A nanobody against a LysM domain-containing protein

The starting design was a 122-residue nanobody that sat with all three CDR loops against a short helix, and the loops and strands around it, in a LysM domain-containing protein from Bacillota. Every structure and every effect on binding was predicted by computer, not measured.

Target sequence: MGGVTDGFDYVTQEGDTFDMLALDAYNDEFRAEEIIRANPRYAGVVIFDAGVALRIPYLETAAPETLPPWKR

Starting nanobody: QVQLVESGGGSAQPGGSLRLSCAVSGSISGLTRRGWFRQAPGKQRELVARITRRFSLENYADSVKGRFTISRDNGWNTVYLQSNSLKPEDSAVYYCNVKFYDYSTGSYEDYWGQGTQVTVSS

A model of the two together, with the target as the first chain:
């Protein structure tokens, strides 16, 4: 995952964590590093406040629920 | 502390519909998913439908796709299962589920309702 070119935007809710987002996006909380890598300016955040804009990358081998909207 | 109250079960004819509801009490802080599971006599509890909080992604058992729809209110306090085109094989006790992230331990916890019976005549 070089740049953040393919994925979707998400605005955090109060209490979000990278592993919760990975569980929702990829059905695998252990892939949180994919989201962290796409948002390096926030890599130090443990628990998000509401309102932080993140890029959630699509993964080539991700579960169907993470497919781009135009392929659903 | 977390209590789940299910409603909407009962009897239906084949091809009929039922709408199940499940309200969660208490704080929804850490809530990650809501779901419906079911268990028929002599069978294992199986996933019916699930919706994730952050991205509203829905997942359905193959046996109910196109017939059942999961939804929730804006506040995530109540989850619904609209069960259309019911078949006798849909007869089971239906359980609602909520998954929470526990910020103090860093682990997930599942909570379950007491179950509501759905019976579709054969």

Residues are numbered sequentially along each chain, not by an antibody scheme. In CDR1, Thr32 rested on target Met20, while Arg33 reached target Leu23 and Asn27. In CDR2, Thr52, Arg54 and Phe55 gathered around target Asp24, with Phe55 also lying against target Phe8, Tyr10, Leu21, Ala25 and Ile56. From CDR3, Tyr101 and Tyr103 met target Met20, and Tyr108 met target Asp19 and Leu23. Each mutant was made from, and compared with, the best design so far, called the reference.

Mutant 1. R54Y, in CDR2, was expected to be a weaker binder. Arg54 had formed a salt bridge with target Asp16, lain against target Tyr10, Leu21 and Asp24, and hydrogen-bonded to that Asp24 through its own backbone. With tyrosine, the nanobody could not be placed reliably. A neutral ring cannot pair charges with an aspartate, which probably contributed to the loss.

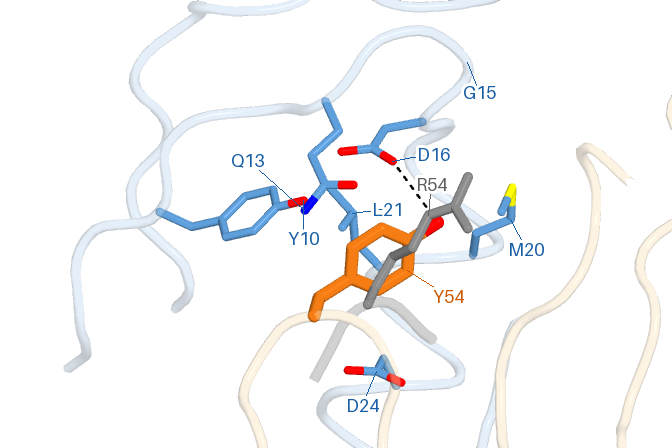
R54Y, with the old side chain in gray, the new one in orange, and target Tyr10, Asp16, Leu21 and Asp24 among the residues in blue. Throughout, dashed lines are the polar contacts of just the one model drawn; the text counts only contacts that most of the models share.

Mutant 2. The CDR3 change Y103S was expected to weaken binding. Tyr103 had hydrogen-bonded to the backbone of target Gly15 and nestled against target Gly15, Met20 and Ile47. No dependable complex emerged with serine, which keeps a hydroxyl but presumably lacked the reach and surface to stand in for the ring.

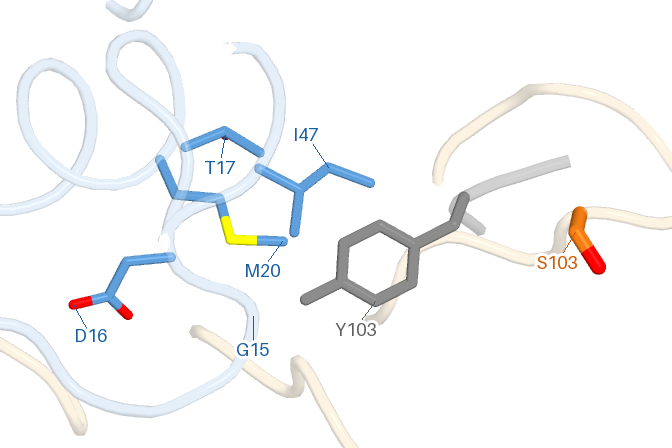
Y103S laid onto the earlier design's pose, near target Gly15, Met20 and Ile47.

Mutant 3. With R33D in CDR1, the nanobody was expected to be a weaker binder. Arg33 had leaned on target Leu23 and hydrogen-bonded to its backbone and to target Asn27. The mutant's placement was uncertain, but a short, negative side chain plausibly suited neither the nonpolar leucine nor a target surface already rich in acids.

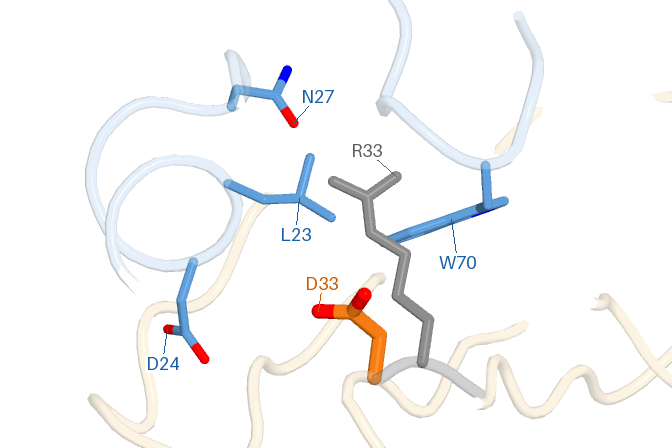
R33D with target Leu23, Asp24, Asn27 and Trp70.

Mutant 4. Weaker binding was predicted for G30I, in CDR1. Gly30 had only grazed target Met20, and the mutant gave no trustworthy arrangement, so the contacts offered little explanation. A branched side chain may have crowded the loop or prevented a backbone shape that glycine allows.

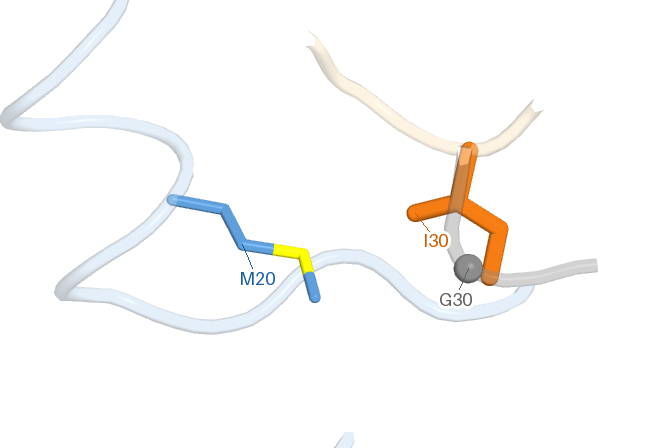
G30I beside target Met20.

Mutant 5. Y103R was expected to be a weaker binder, leaving the starting design as the reference. Arginine is long and can donate hydrogen bonds, yet it produced no convincing fit. Together with the serine result, this suggested that the patch formed by target Gly15, Met20 and Ile47 preferred an uncharged aromatic ring.

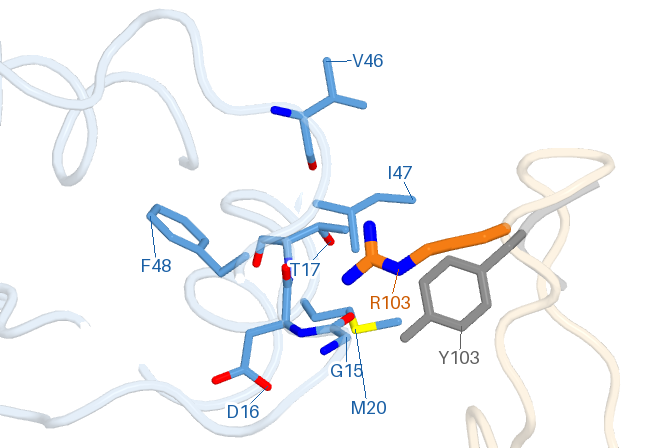
Y103R laid onto the earlier design's pose, near target Gly15, Met20, Ile47 and Phe48.

Mutant 6. Y101R, in CDR3, was expected to be a stronger binder and became the reference. Tyr101 had touched only target Met20. Arg101 kept that contact and extended along target Thr17 and Asp19, hydrogen-bonding to the threonine and forming a salt bridge with the aspartate. Binder Thr32 also came against target Leu23. Arginine seemed to suit this boundary, offering a hydrocarbon stem to the methionine and a positive tip to the acid.

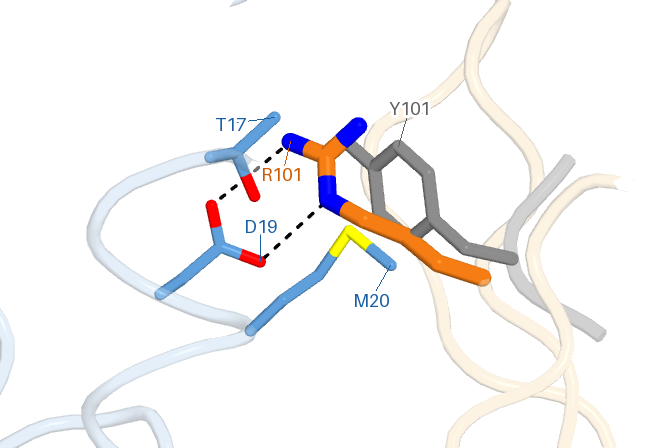
Y101R with target Thr17, Asp19 and Met20.

Mutant 7. Y103S, now made alongside Arg101, was expected to bind more weakly than the reference. Ser103 made no lasting contact with the target, giving up the tyrosine's hydrogen bond to target Gly15 and its packing against target Gly15, Met20 and Ile47. This supported the idea that serine was too short to span the gap.

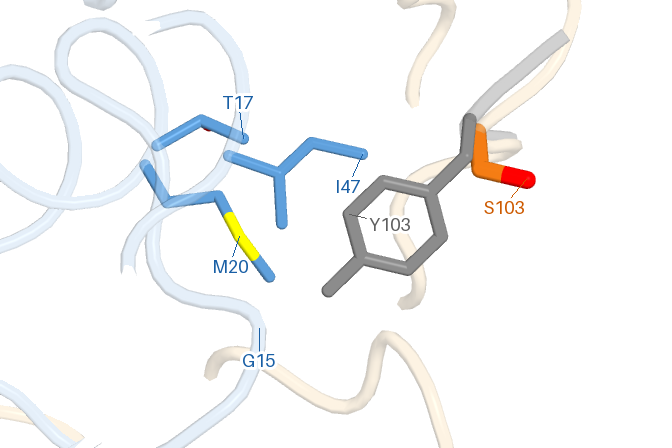
Y103S with target Gly15, Thr17, Met20 and Ile47.

Mutant 8. The combination S29F/T32V/Y108F was expected to be a stronger binder, and all three changes were carried forward. In CDR1, Phe29 lay against target Glu14 and Gly15, where serine had made no stable contact, while Val32 kept target Met20 but let go of Leu23. In CDR3, Phe108 gave up the tyrosine's hydrogen bonds to target Asp19 and Met20, and packed against both as well as target Leu23 and Glu29. Elsewhere, binder Thr52 and the backbone of binder Arg53 gained hydrogen bonds to target Asp24, binder Arg54 traded packing on target Asp24 for Gln13, and binder Arg33 lost its bond to the backbone of target Leu23. Added nonpolar surface may have helped, but no single change could be credited.

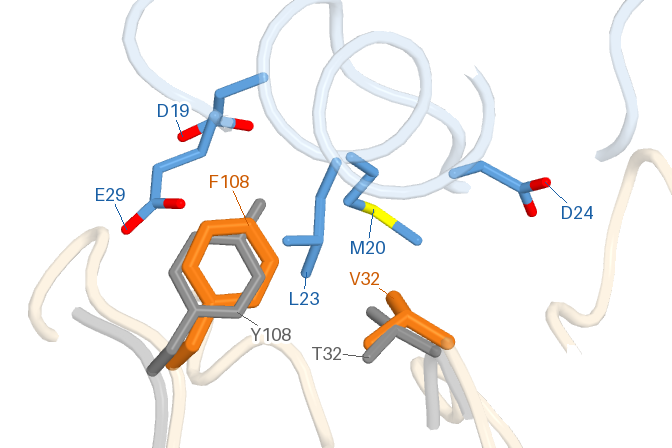
Y108F and T32V with target Asp19, Met20, Leu23, Asp24 and Glu29.

Mutant 9. R50L, in CDR2, was expected to bind about as well as the reference and was not kept. Arg50 had merely brushed target Asn27, and leucine found no regular partner, although binder Val32 picked up target Leu23. The arginine apparently contributed little in this design.

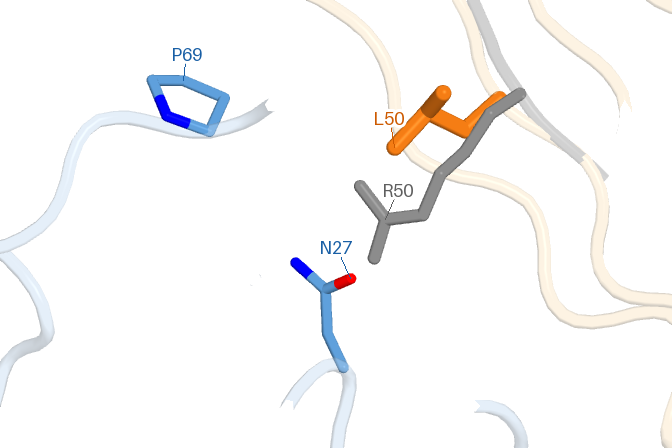
R50L with target Asn27 and Pro69.

Mutant 10. R33I was expected to make a stronger binder, and it became the reference. Ile33 stayed against target Leu23 but gave up the arginine's hydrogen bond to target Asn27. Binder Val32 now reached target Leu23 too, and the hydrogen bond from binder Arg101 to target Thr17 reappeared. Since aspartate had fared worse than arginine, and isoleucine better, an uncharged neighbor seemed to suit the target's leucine.

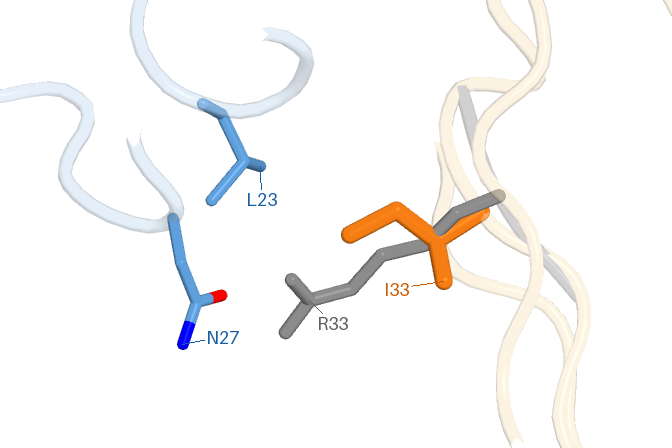
R33I with target Leu23 and Asn27.

Mutant 11. For I28L/I33Q/R34M, all in CDR1, predicted binding was essentially unchanged, and the reference stood. Binder positions 28 and 34 had no persistent target contact before or after. Gln33 rested on target Trp70 instead of Leu23, while binder Arg54 lost a hydrogen bond to target Gln13 and binder Arg101 stopped packing against target Thr17. A neutral polar residue appeared tolerable at position 33, though the accompanying changes could have masked a cost.

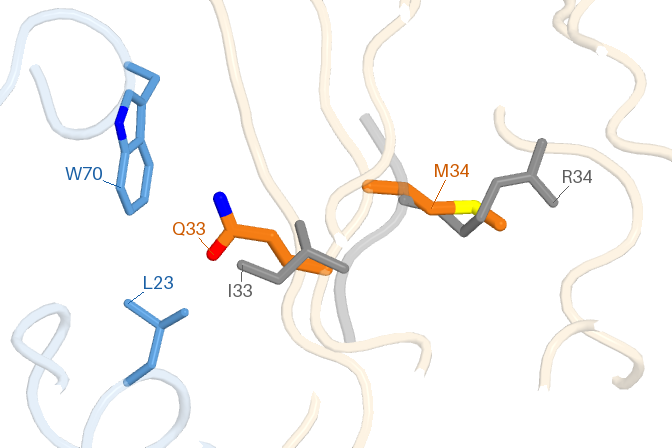
I33Q and R34M with target Leu23 and Trp70.

Mutant 12. F108K was expected to be a much weaker binder. Phe108 had covered target Asp19, Met20, Leu23 and Glu29, and with lysine no reliable binding mode was found. The two acids might have seemed inviting for a positive charge, but the result suggested that a broad ring over the methionine and leucine mattered more.

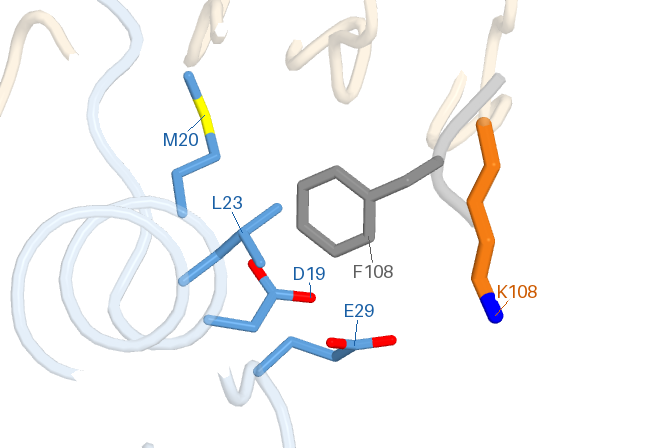
F108K laid onto the earlier design's pose, with target Asp19, Met20, Leu23 and Glu29.

Mutant 13. The CDR1 change L31H was expected to weaken binding greatly. Leu31 had made only glancing contact with target Met20, and histidine held none. Other differences appeared in CDR2: Thr52 and Arg53 lost their hydrogen bonds to target Asp24, and Arg54 lost its bond to target Gln13, although Arg50 bonded to the backbone of that aspartate and Arg54 formed a salt bridge with it. The leucine may therefore have acted indirectly, by supporting the shape of the loops.

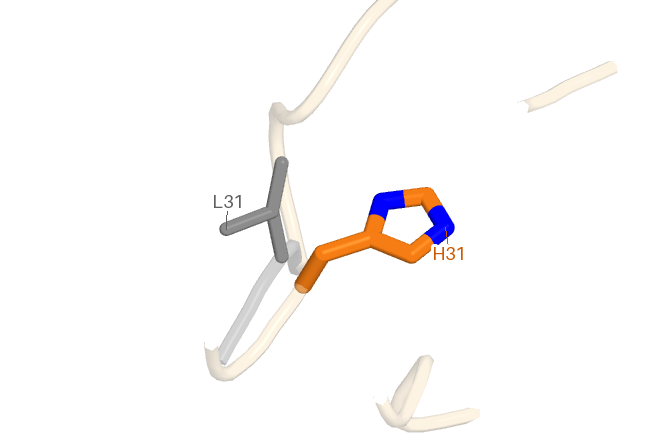
L31H, with no target residue close enough to be drawn.

Mutant 14. I33M was expected to be neither a stronger nor a weaker binder, so isoleucine stayed. Methionine lay against target Leu23 just as isoleucine had. The exact shape of the nonpolar side chain seemed to matter little here.

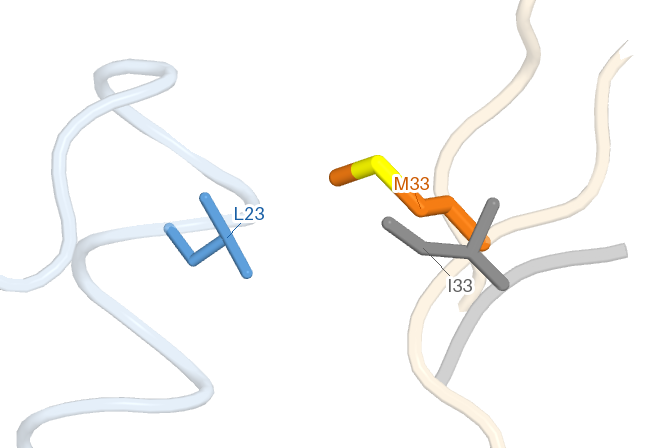
I33M beside target Leu23.

Mutant 15. With L57D in CDR2, a weaker binder was expected. Leu57 had rested on target Ala25, whereas aspartate only skimmed target Asp24, against which binder Arg54 now packed again. The likely costs were the loss of a small hydrophobic contact and the placing of one negative charge near another.

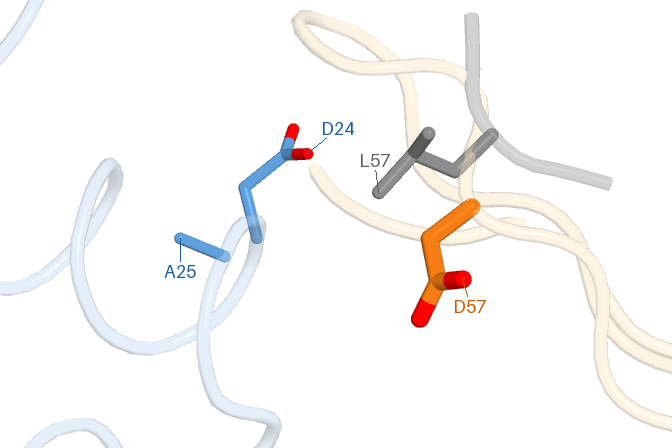
L57D with target Asp24 and Ala25.

Mutant 16. F29S/I33R/F108Y, which restored three starting residues, was expected to be a weaker binder. Ser29 lost the ring's contact with target Glu14 and Gly15. Arg33 recovered hydrogen bonds to target Leu23 and Asn27, and Tyr108 recovered those to target Asp19 and Met20 but no longer packed against them. The extra hydrogen bonds did not make a better design. Arginine had already compared poorly with isoleucine at position 33, so the share of the other two changes remained unknown.

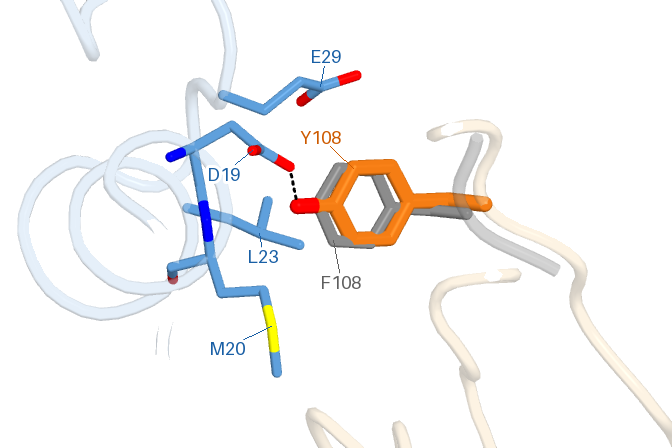
F108Y with target Asp19, Met20, Leu23 and Glu29.

Mutant 17. Far weaker binding was expected from F108T. Threonine touched and hydrogen-bonded to target Glu29, but lost the ring's contacts with target Asp19, Met20 and Leu23. Binder Phe29 also left target Glu14, and binder Arg101 left target Thr17, which binder Tyr103 now touched. As with lysine, a polar group apparently could not replace the aromatic surface.

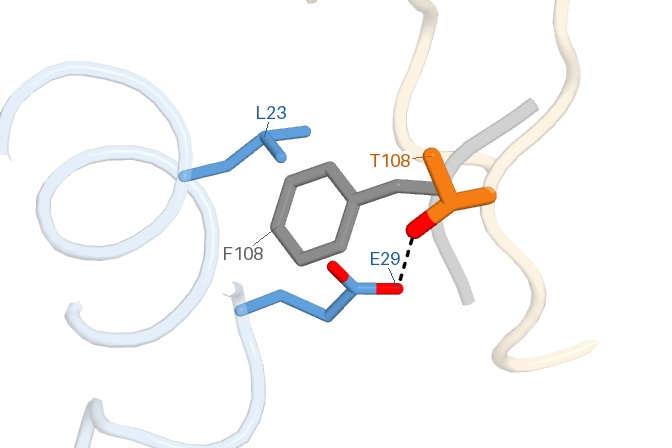
F108T, with the old binder laid onto the new pose, near target Leu23 and Glu29.

Mutant 18. V32I, in CDR1, was expected to be a much weaker binder. Both side chains lay against target Met20 and Leu23, and the only contact lost was the hydrogen bond from binder Arg54 to target Gln13, which hardly explained so large an effect. A space that had accommodated threonine and valine may have been too tight for an extra carbon.

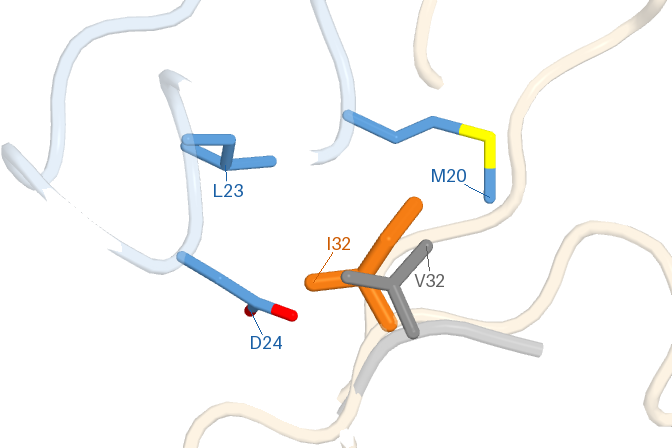
V32I with target Met20, Leu23 and Asp24.

Mutant 19. K99L/R101H/F108Y, all in CDR3, was expected to bind far more weakly. Lys99 had rested on target Leu23, whereas leucine met target Trp70. His101 kept target Met20 and hydrogen-bonded to target Asp19, but lost the salt bridge and the contact with target Thr17. Tyr108 hydrogen-bonded to target Asp19 and the backbone of Met20. The whole nanobody shifted: its Arg34, Leu47 and Arg50 gained contacts with target Asn27, Glu65 and Leu23, respectively, while its Ile33 left target Leu23 and its Thr52 and Arg53 lost their bonds to target Asp24. The new contacts apparently did not make up for the old, and no one change could be blamed.

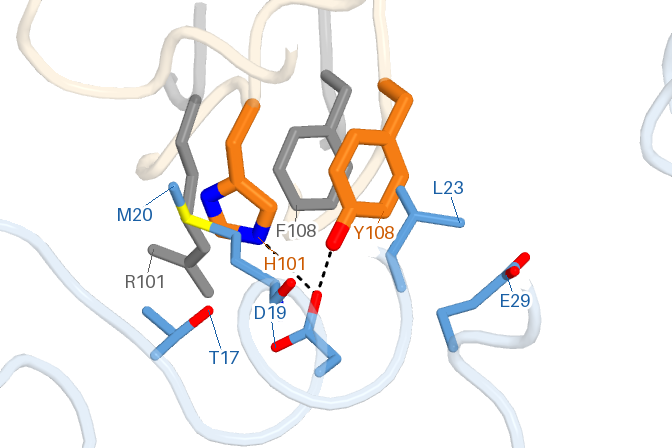
F108Y and R101H with target Thr17, Asp19, Met20, Leu23 and Glu29.

The best design overall was mutant 10, which carried S29F/T32V/R33I/Y101R/Y108F. It was expected to be a much stronger binder than the starting nanobody, and its interface was modelled with confidence.

Final nanobody: QVQLVESGGGSAQPGGSLRLSCAVSGSIFGLVIRGWFRQAPGKQRELVARITRRFSLENYADSVKGRFTISRDNGWNTVYLQSNSLKPEDSAVYYCNVKFRDYSTGSFEDYWGQGTQVTVSS

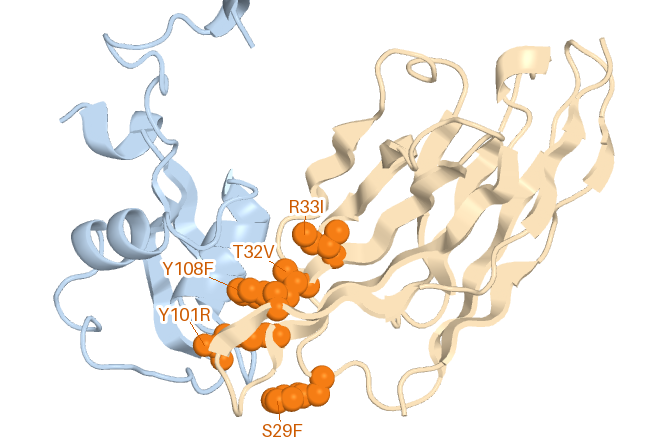
The whole final complex, with the target in pale blue, the binder in pale orange and the side chains that differ from the start as orange spheres.

The predictions favored a binder that covered target Met20 and Leu23 with nonpolar surface and met the nearby aspartates with arginines. In CDR3, that meant aromatic rings at positions 103 and 108, with Arg101 paired to target Asp19. In CDR1, it meant a side chain no larger than valine at 32 and an uncharged one, such as isoleucine or methionine, at 33. Binder Phe29 extended the interface to target Glu14 and Gly15, though it was never tested alone. In CDR2, the favored arrangement kept Arg54 paired to target Asp16, Leu57 on target Ala25, and hydrogen bonds from binder residues 52 to 55 around target Asp24. Binder Phe55, never changed, occupied the hydrophobic patch formed by target Phe8, Tyr10, Leu21 and Ile56.

The predictions disfavored aspartate at binder positions 33 and 57, small or positively charged replacements for the rings at 103 and 108, and the changes tried at Gly30 and Leu31, even though those binder residues scarcely met the target. Around the target's methionine and leucine, they generally favored close packing over additional hydrogen bonds.